# Optimization of a Nanobody against a Thioredoxin Domain-Containing Protein from Aquificaceae

## Sequences and site

The target was a thioredoxin domain-containing protein from Aquificaceae; the sequence used may be one domain of it.

Target sequence: MWEGFEELTDKDIYDRAISGDKPAVVIFIKPEDPENERWFSLFSRLQRLYGDKVNFFYMDTSKTTSYQDLGIFVFPTVLYFRDTMELDRHDYFPSEEEVERSIRRLLRL

The binder was a nanobody of 125 residues, numbered sequentially along the chain rather than by an antibody scheme.

Starting binder sequence: QVQLVESGGGVVQPGRSLRLSCAASGSTSSIGSMGWYRQAPGKQRELVASIYIPRSITNYADSVKGRFTISRDNSKNTMYLQMNSLKPEDTAVYYCYAKVVTVLPSGPRRFGFYWGQGTQVTVSS

The predicted pose of the binder on its target:
């Protein structure tokens, strides 16, 4: 389902997303959640537009615990990281305009 | 900044016990969780045990459940891993880690992830 997105683990989320060389969009999911399909559809469109400047990841929260430290209690949730900082999050299904606004913030546009 | 120093590794016979320590120093009030990873030769680093400090929630790899116990000394910022009934397959370099969350008064959350240098555990007859 998450073609074009890399899966993160607890071991690599910090180096690859939180303090990665490029800004990152990370979607925290539960497997088998019917919501995943529309979240993937939305973020795939943004990945197509911004994927050369922003890394797109997902994390399966049935196999990981990093969501606890990040204060995530609703799924799916997306977080936006740059230079060790969480600049934005959506714990509800965002509009395309909202996602693009958060991505432009990551890129300082 | 958080610095982590592991100790307590060594060479032991199968069935024996070791206790690893991880002492944290620096900005330790912002530590949200701590734990242990291990890496055996030719294998990927794997989670062994973790503790989520605000709620004292512990997690263990299936391969160590019932044999290993993670704990903290509240007064010393030191985390321990009690390793009982050691097996040759537990042979690895054990790494302590800490995850730090800083919430700025008017700004975003800032995250840090810190590793120790590792301590060798060897279980052989």

Every structure and every binding outcome reported here was computed; none was measured in a laboratory.

The site on the target combined helix residues (Y14, D15, I18, Q68, D69, L70, R105), strand residues (F81, M85, E86, L87, R89) and loop residues (D10, K11, T65, G71, F73, D83, T84). It therefore offered greasy patches around I18, L70, F73, M85 and L87, alongside acidic side chains at D10, D15, D69, D83 and E86.

In the starting model, CDR3 supplied most of the contacts. Binder F111 sat against target I18, L70, F81 and E86, with a backbone-to-backbone hydrogen bond to T84. Binder R109 and R110 lay near target E86 and T84, K99 paired with D69, and F113 rested on Y14. From CDR1, S33 hydrogen-bonded to D69; from CDR2, Y52 lay against Q68. Framework Y37 covered K11.

Each step below applied one or more edits to the current lead, which at first was the starting design.

## Step 1: S33T/R109Y/F111D

Three binder positions changed together. S33 in CDR1 hydrogen-bonded to target D69. R109 in CDR3 bonded to the backbone of L70 and shared a backbone hydrogen bond with E86, though it also lay near the like-charged R89. F111 filled the greasy area around I18, L70 and F81.

Variant S33T/R109Y/F111D was predicted to have decreased affinity relative to the current lead, which was kept. No reliable placement emerged for the three new side chains. Putting a charged aspartate where an aromatic ring had met nonpolar residues probably contributed, but the shares of the three edits cannot be separated.

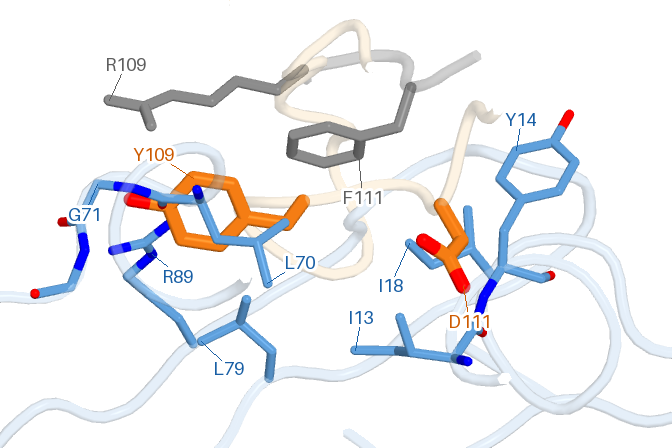
Close-up of R109Y and F111D laid onto the earlier design's pose, with old side chains gray, new ones orange and target residues, including I18, L70 and R89, blue. Each close-up shows one of several predicted models, with close polar atoms joined by dashes; the text counts only contacts that most of the models share.

## Step 2: R109I

This edit tested binder position 109 alone, replacing the arginine near target L70, E86 and R89 with a branched, nonpolar residue.

Under R109I, the interface with the target was predicted to become much weaker, and the starting design remained the current lead. The model gave no dependable position for I109. Loss of a positive charge beside acidic E86 is a likely reason.

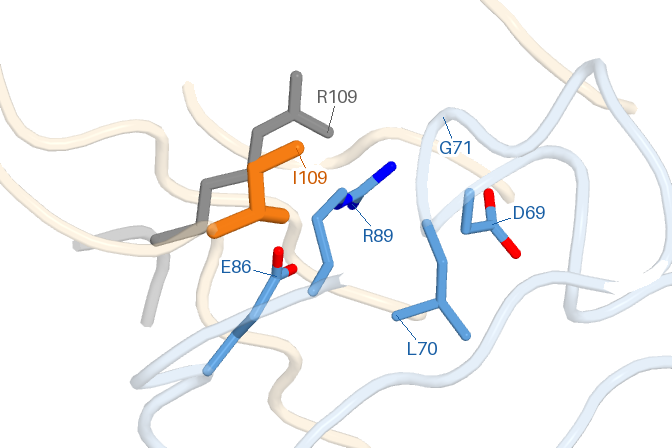
Close-up of R109I laid onto the earlier design's pose, with target D69, L70, G71, E86 and R89.

## Step 3: K99R

Binder K99, in CDR3, formed a salt bridge with target D69, lay against it, and hydrogen-bonded to S66. The edit kept the positive charge but enlarged the side chain.

Introducing K99R was predicted to lower binding to the target, so the edit was dropped. R99 could not be placed with confidence. Since the charge was conserved, the greater bulk of arginine may have been the difficulty.

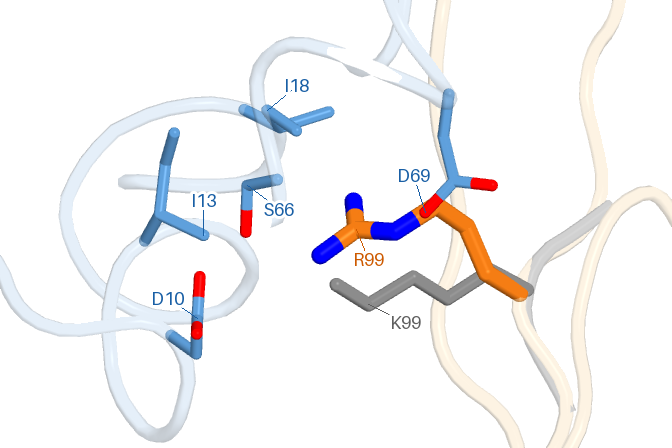
Close-up of K99R laid onto the earlier design's pose, with target D10, I13, I18, S66 and D69.

## Step 4: S33N

Binder S33, the small CDR1 residue hydrogen-bonded to target D69, was replaced by asparagine, which is also polar but larger.

Variant S33N was predicted to have decreased affinity relative to the current lead, and serine was retained. The pose of N33 was uncertain. Asparagine can still form hydrogen bonds, so its added size is the more plausible problem.

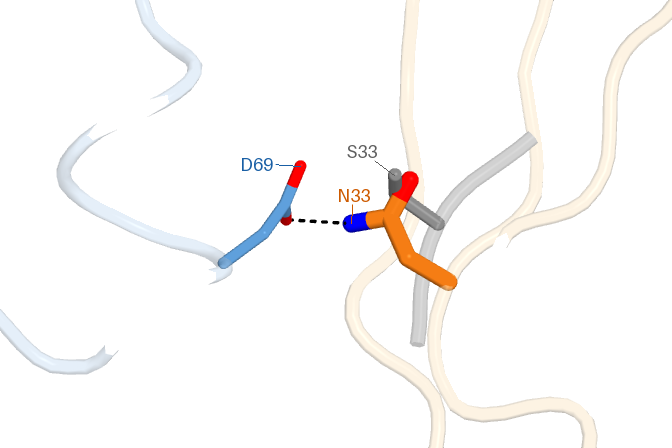
Close-up of S33N, with target D69.

## Step 5: F111W

Binder F111 lay against target I18, L70, F81 and E86 and shared a backbone hydrogen bond with T84. The edit exchanged one aromatic side chain for a larger one that can also hydrogen-bond.

Under F111W, the interface with the target was predicted to become stronger, and the variant became the current lead. W111 kept I18, L70 and the backbone bond to T84, gave up F81, and gained contact with D69 and a hydrogen bond to E86. That mix of aromatic surface and polar capacity probably suited a pocket with both greasy and acidic walls.

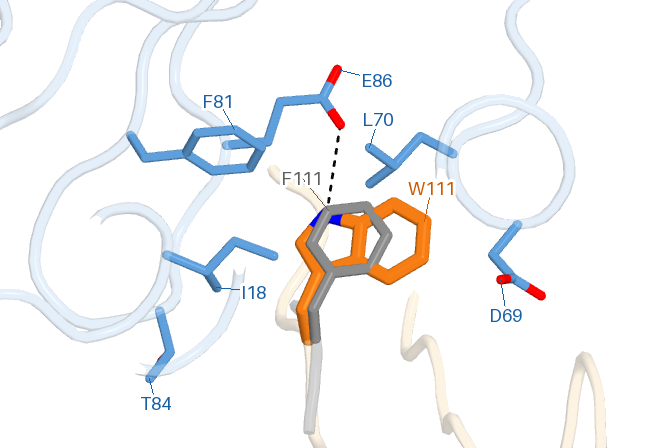
Close-up of F111W, with target I18, D69, L70, F81, T84 and E86.

## Step 6: R109F

Position 109 was edited again, now beside W111. The binder arginine lay along target E86, shared a backbone hydrogen bond with it, and remained near R89. Phenylalanine offered a large aromatic surface without charge.

Introducing R109F was predicted to lower binding to the target by a large margin, and the edit was not carried forward. F109 had no trustworthy pose. As with isoleucine, the missing positive charge near E86 is a reasonable explanation.

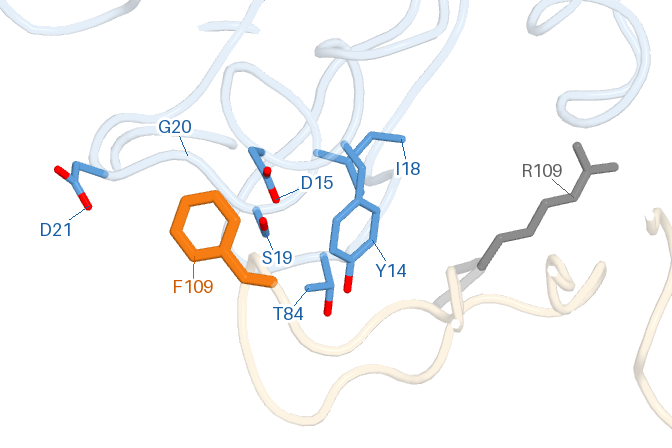
Close-up of R109F laid onto the earlier design's pose, with target Y14, D15, I18, S19, G20, D21 and T84.

## Step 7: G32D/P108L

Binder G32, in CDR1, made no steady contact with the target. P108, in CDR3, lay against target M85 and L87. The paired edit added an acid at the first position and a flexible nonpolar side chain at the second.

Variant G32D/P108L was predicted to have decreased affinity relative to the current lead, which stayed as the F111W design. Neither new residue was placed reliably, so the contacts do not show which edit was responsible.

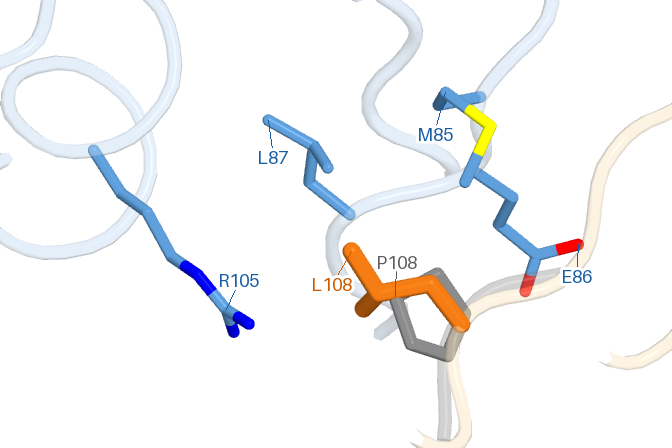
Close-up of P108L, with target M85, E86, L87 and R105.

## Step 8: K99L/P108L

Here P108L was paired with a different edit. Binder K99 still held its salt bridge to target D69, and P108 still lay against M85 and L87. Both positions became leucine.

Under K99L/P108L, the interface with the target was predicted to become much stronger, and both edits were carried forward. L99 kept its contact with D69 without the salt bridge, L108 held M85 and L87, and binder S33 gained contact with D69. Leucine is a natural match for the nonpolar pair at M85 and L87, but the gain belongs to the two edits jointly.

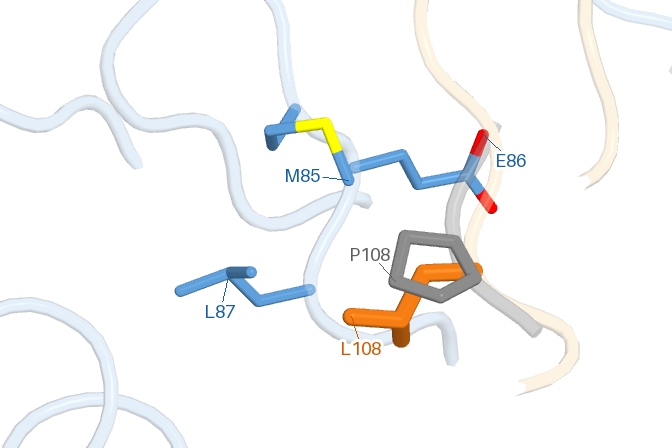
Close-up of P108L, with target M85, E86 and L87.

## Step 9: V100T

Binder V100, next to L99 in CDR3, had no steady contact with the target. Threonine is similar in size but polar.

Introducing V100T was predicted to raise binding to the target, and the variant became the current lead. T100 also made no steady contact, so the interface does not explain the gain.

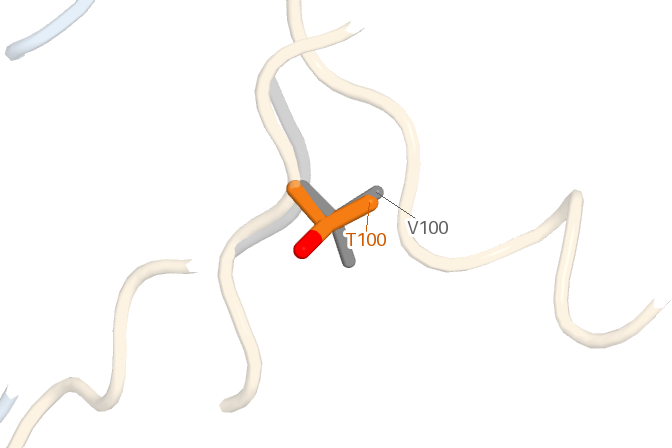
Close-up of V100T, with no target residue close enough to be drawn.

## Step 10: R55T/L99P/R110Y

Three binder residues changed: R55 in CDR2, which lay against target F73; L99, against D69; and R110 in CDR3, which touched M85 and hydrogen-bonded to T84.

Variant R55T/L99P/R110Y was predicted to have strongly decreased affinity relative to the current lead, so none of the edits was kept. T55 lost F73, and binder Y52 and I57 let go of it too. Y110 kept M85 but not the bond to T84, while P99 still met D69. Threonine's shorter side chain probably left F73 less covered, although the three effects cannot be divided.

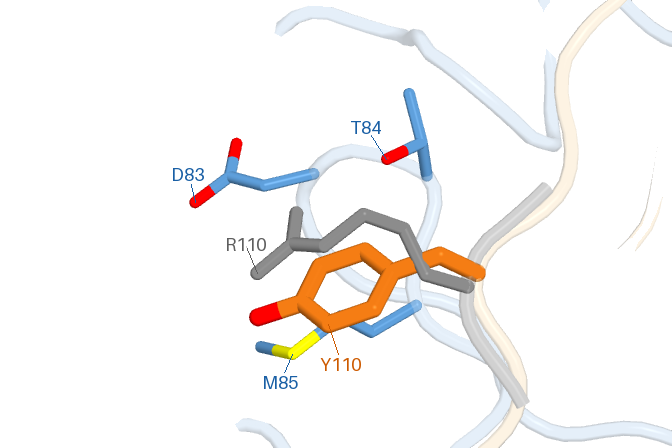
Close-up of R110Y, with target D83, T84 and M85.

## Step 11: L104P/G112R

Binder L104, in CDR3, lay against target M85, and G112 made only a marginal contact with Y14. The pair introduced a rigid proline and a large, charged arginine.

Under L104P/G112R, the interface with the target was predicted to become weaker, and the current lead was unchanged. P104 nearly lost M85, R112 made only faint contact with Y14 and T84, and W111 released I18. New contacts elsewhere, including a hydrogen bond from binder Y97 to D69, did not compensate. Reduced nonpolar cover over M85 may have played a part.

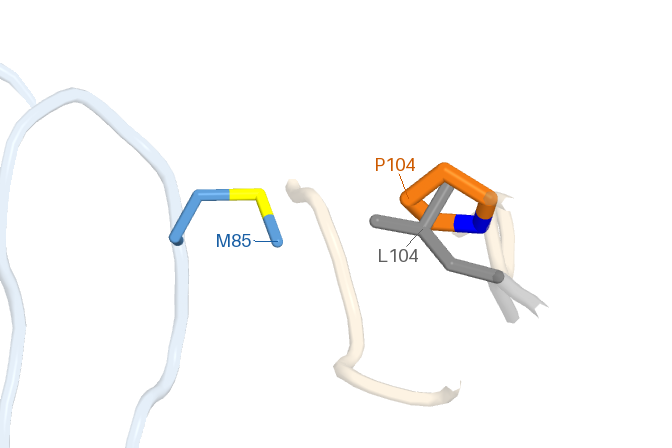
Close-up of L104P, with target M85.

## Step 12: L99H

Binder L99 lay against target D69. Histidine is polar and could offer that acid a hydrogen bond.

Introducing L99H was predicted to lower binding to the target, and leucine was retained. The hydrogen bond to D69 did form, but S33 lost its packing on D69 and W111 lost I18. One more polar contact was apparently not worth the loss of a nonpolar side chain here.

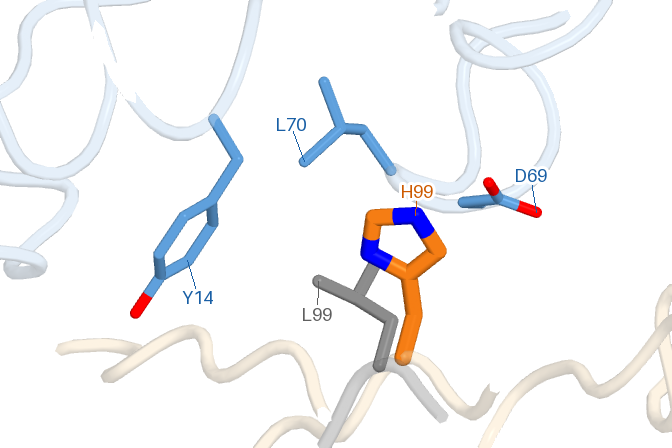
Close-up of L99H, with target Y14, D69 and L70.

## Step 13: S33H/R55V/L99Y

Binder S33 hydrogen-bonded to target D69 and lay against it, R55 covered F73, and L99 touched D69. The edits placed larger rings at 33 and 99 and a short nonpolar residue at 55.

Variant S33H/R55V/L99Y was predicted to have strongly decreased affinity relative to the current lead, which was kept. H33 reached Q68 and D69 but lost the hydrogen bond, V55 lost F73, and Y99 touched Y14 and D69. Crowding by the two rings near D69 is possible, but no single edit can be blamed.

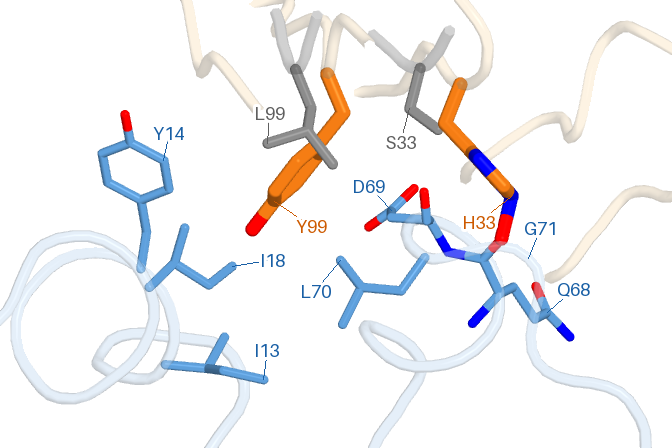
Close-up of S33H and L99Y, with target I13, Y14, I18, Q68, D69, L70 and G71.

## Step 14: G32D/G112I/F113N

G32D returned with new partners. Binder G32 still lacked a steady contact, G112 grazed target Y14, and F113 lay against Y14.

Under G32D/G112I/F113N, the interface with the target was predicted to become stronger, and all three edits entered the current lead. I112 now covered T84, and N113 stayed against Y14 while its backbone hydrogen-bonded to it. W111 lost I18 but gained a backbone hydrogen bond to Y14. D32 only grazed D69. The added bulk of isoleucine over T84 may have helped, though the gain cannot be assigned to one edit.

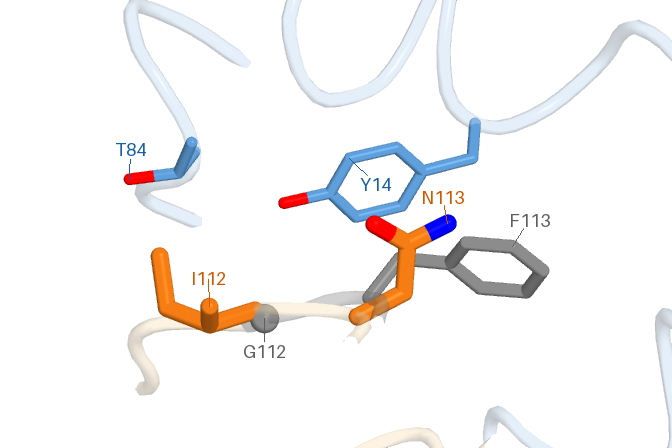
Close-up of F113N and G112I, with target Y14 and T84.

## Step 15: Y52R

Binder Y52, in CDR2, spread its ring over target Q68, D69 and F73. Arginine would bring a positive charge towards D69 in place of the aromatic surface.

Introducing Y52R was predicted to lower binding to the target by a large margin, and tyrosine was kept. R52 had no settled pose. Loss of the aromatic ring probably outweighed any attraction to D69.

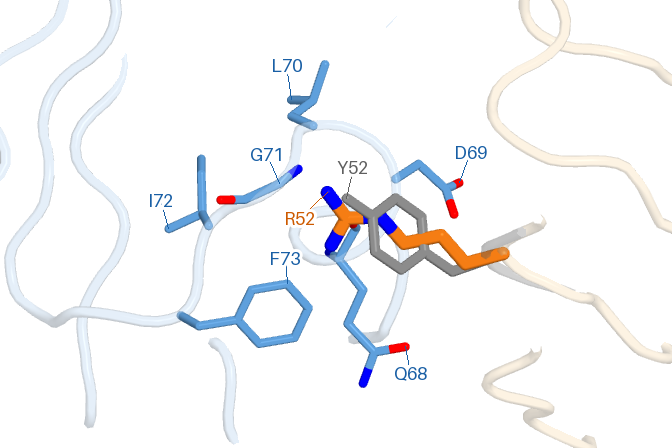
Close-up of Y52R laid onto the earlier design's pose, with target Q68, D69, L70, G71, I72 and F73.

## Step 16: Y52N/R55S

Two neighboring CDR2 residues, binder Y52 and R55, together covered target F73, with Y52 also on Q68 and D69. Both were replaced by smaller polar residues.

Variant Y52N/R55S was predicted to have decreased affinity relative to the current lead, and neither edit was kept. N52 only grazed Q68 and D69, and S55 had no steady contact, so both lost F73. The smaller side chains probably covered too little of the target. A new hydrogen bond from binder Q44 to K11 did not make up for this.

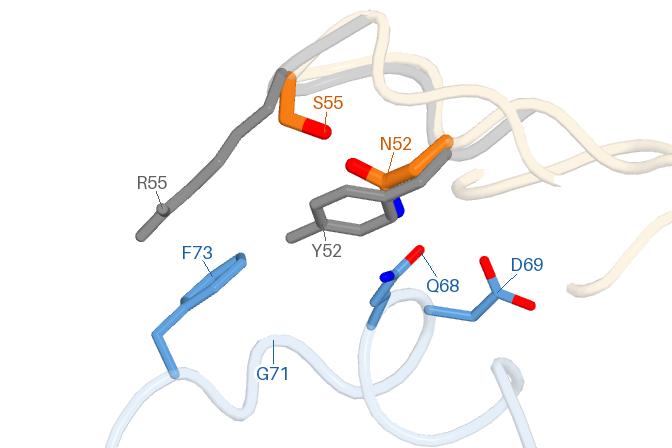
Close-up of Y52N and R55S, with target Q68, D69, G71 and F73.

## Step 17: S50E

Binder S50, in CDR2, made slight contact with target T65. Glutamate is longer and negatively charged.

Under S50E, the interface with the target was predicted to become weaker, and serine stayed. E50 did hydrogen-bond to T65, but it lay near like-charged D69, and framework Y37 lost its contacts with D10 and K11. Repulsion from D69 is a likely cause.

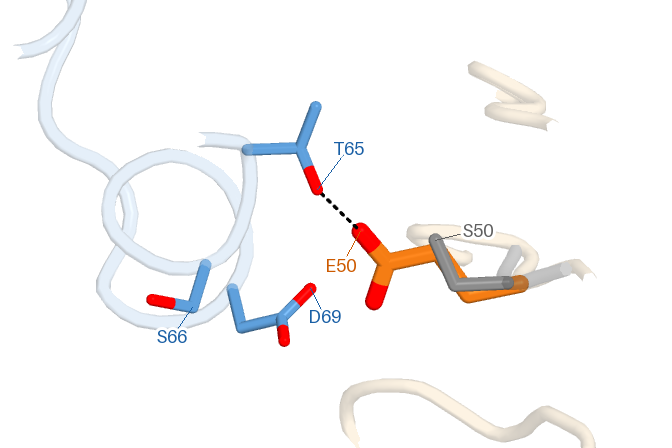
Close-up of S50E, with target T65, S66 and D69.

## Final design

The best design overall was the lead from step 14, carrying G32D, K99L, V100T, P108L, W111 in place of F111, G112I and F113N. Its predicted binding was far better than that of the starting design.

Final binder sequence: QVQLVESGGGVVQPGRSLRLSCAASGSTSSIDSMGWYRQAPGKQRELVASIYIPRSITNYADSVKGRFTISRDNSKNTMYLQMNSLKPEDTAVYYCYALTVTVLPSGLRRWINYWGQGTQVTVSS

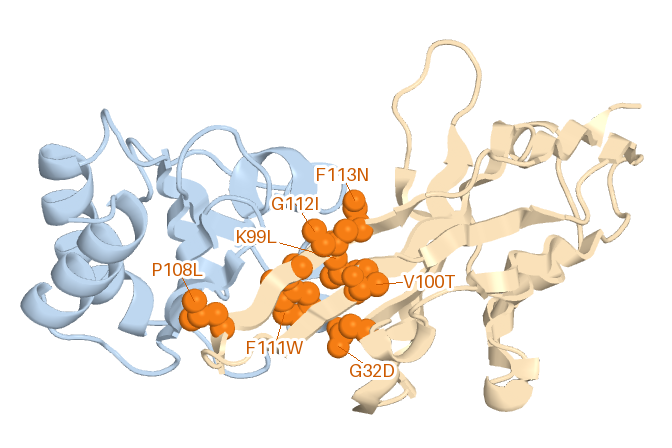
The whole final complex, with the target pale blue, the binder pale orange and the side chains that differ from the start shown as orange spheres.

## What this target wants from a binder

The predictions favor a large aromatic residue at binder position 111, the center of the CDR3 contact. Tryptophan did better than phenylalanine, meeting target D69 and L70 while hydrogen-bonding to E86; aspartate appeared only in a losing combination. Beside it, position 109 favors arginine, near E86. Isoleucine and phenylalanine each cost a great deal there, and tyrosine also failed, though in company.

Nonpolar side chains are favored at 104 and 108, over target M85 and L87. The support is indirect, because P108L lost with one partner and won with another, and L104P was never tested alone. Position 99 appears to prefer leucine: arginine failed in place of the original lysine, and histidine failed in place of leucine. The acid at D69 therefore did not reward every basic or polar partner. Arginine at 110, bonded to D83 and T84, is worth keeping, although its only replacement came in a group.

In CDR2, tyrosine at 52 and arginine at 55 are favored for covering F73, with the evidence firmer for 52. In CDR1, serine at 33 suits the tight space by D69; every larger replacement lost, but only asparagine was tested alone. Isoleucine at 112 and asparagine at 113 look useful near T84 and Y14, but they are supported only as a set with D32.

The predictions advise against removing the charge at 109, shrinking the side chains that cover F73, or adding an acid at position 50 near D69. The benefit of threonine at 100 is a reminder that a residue without target contact can still matter, for reasons the contacts do not reveal.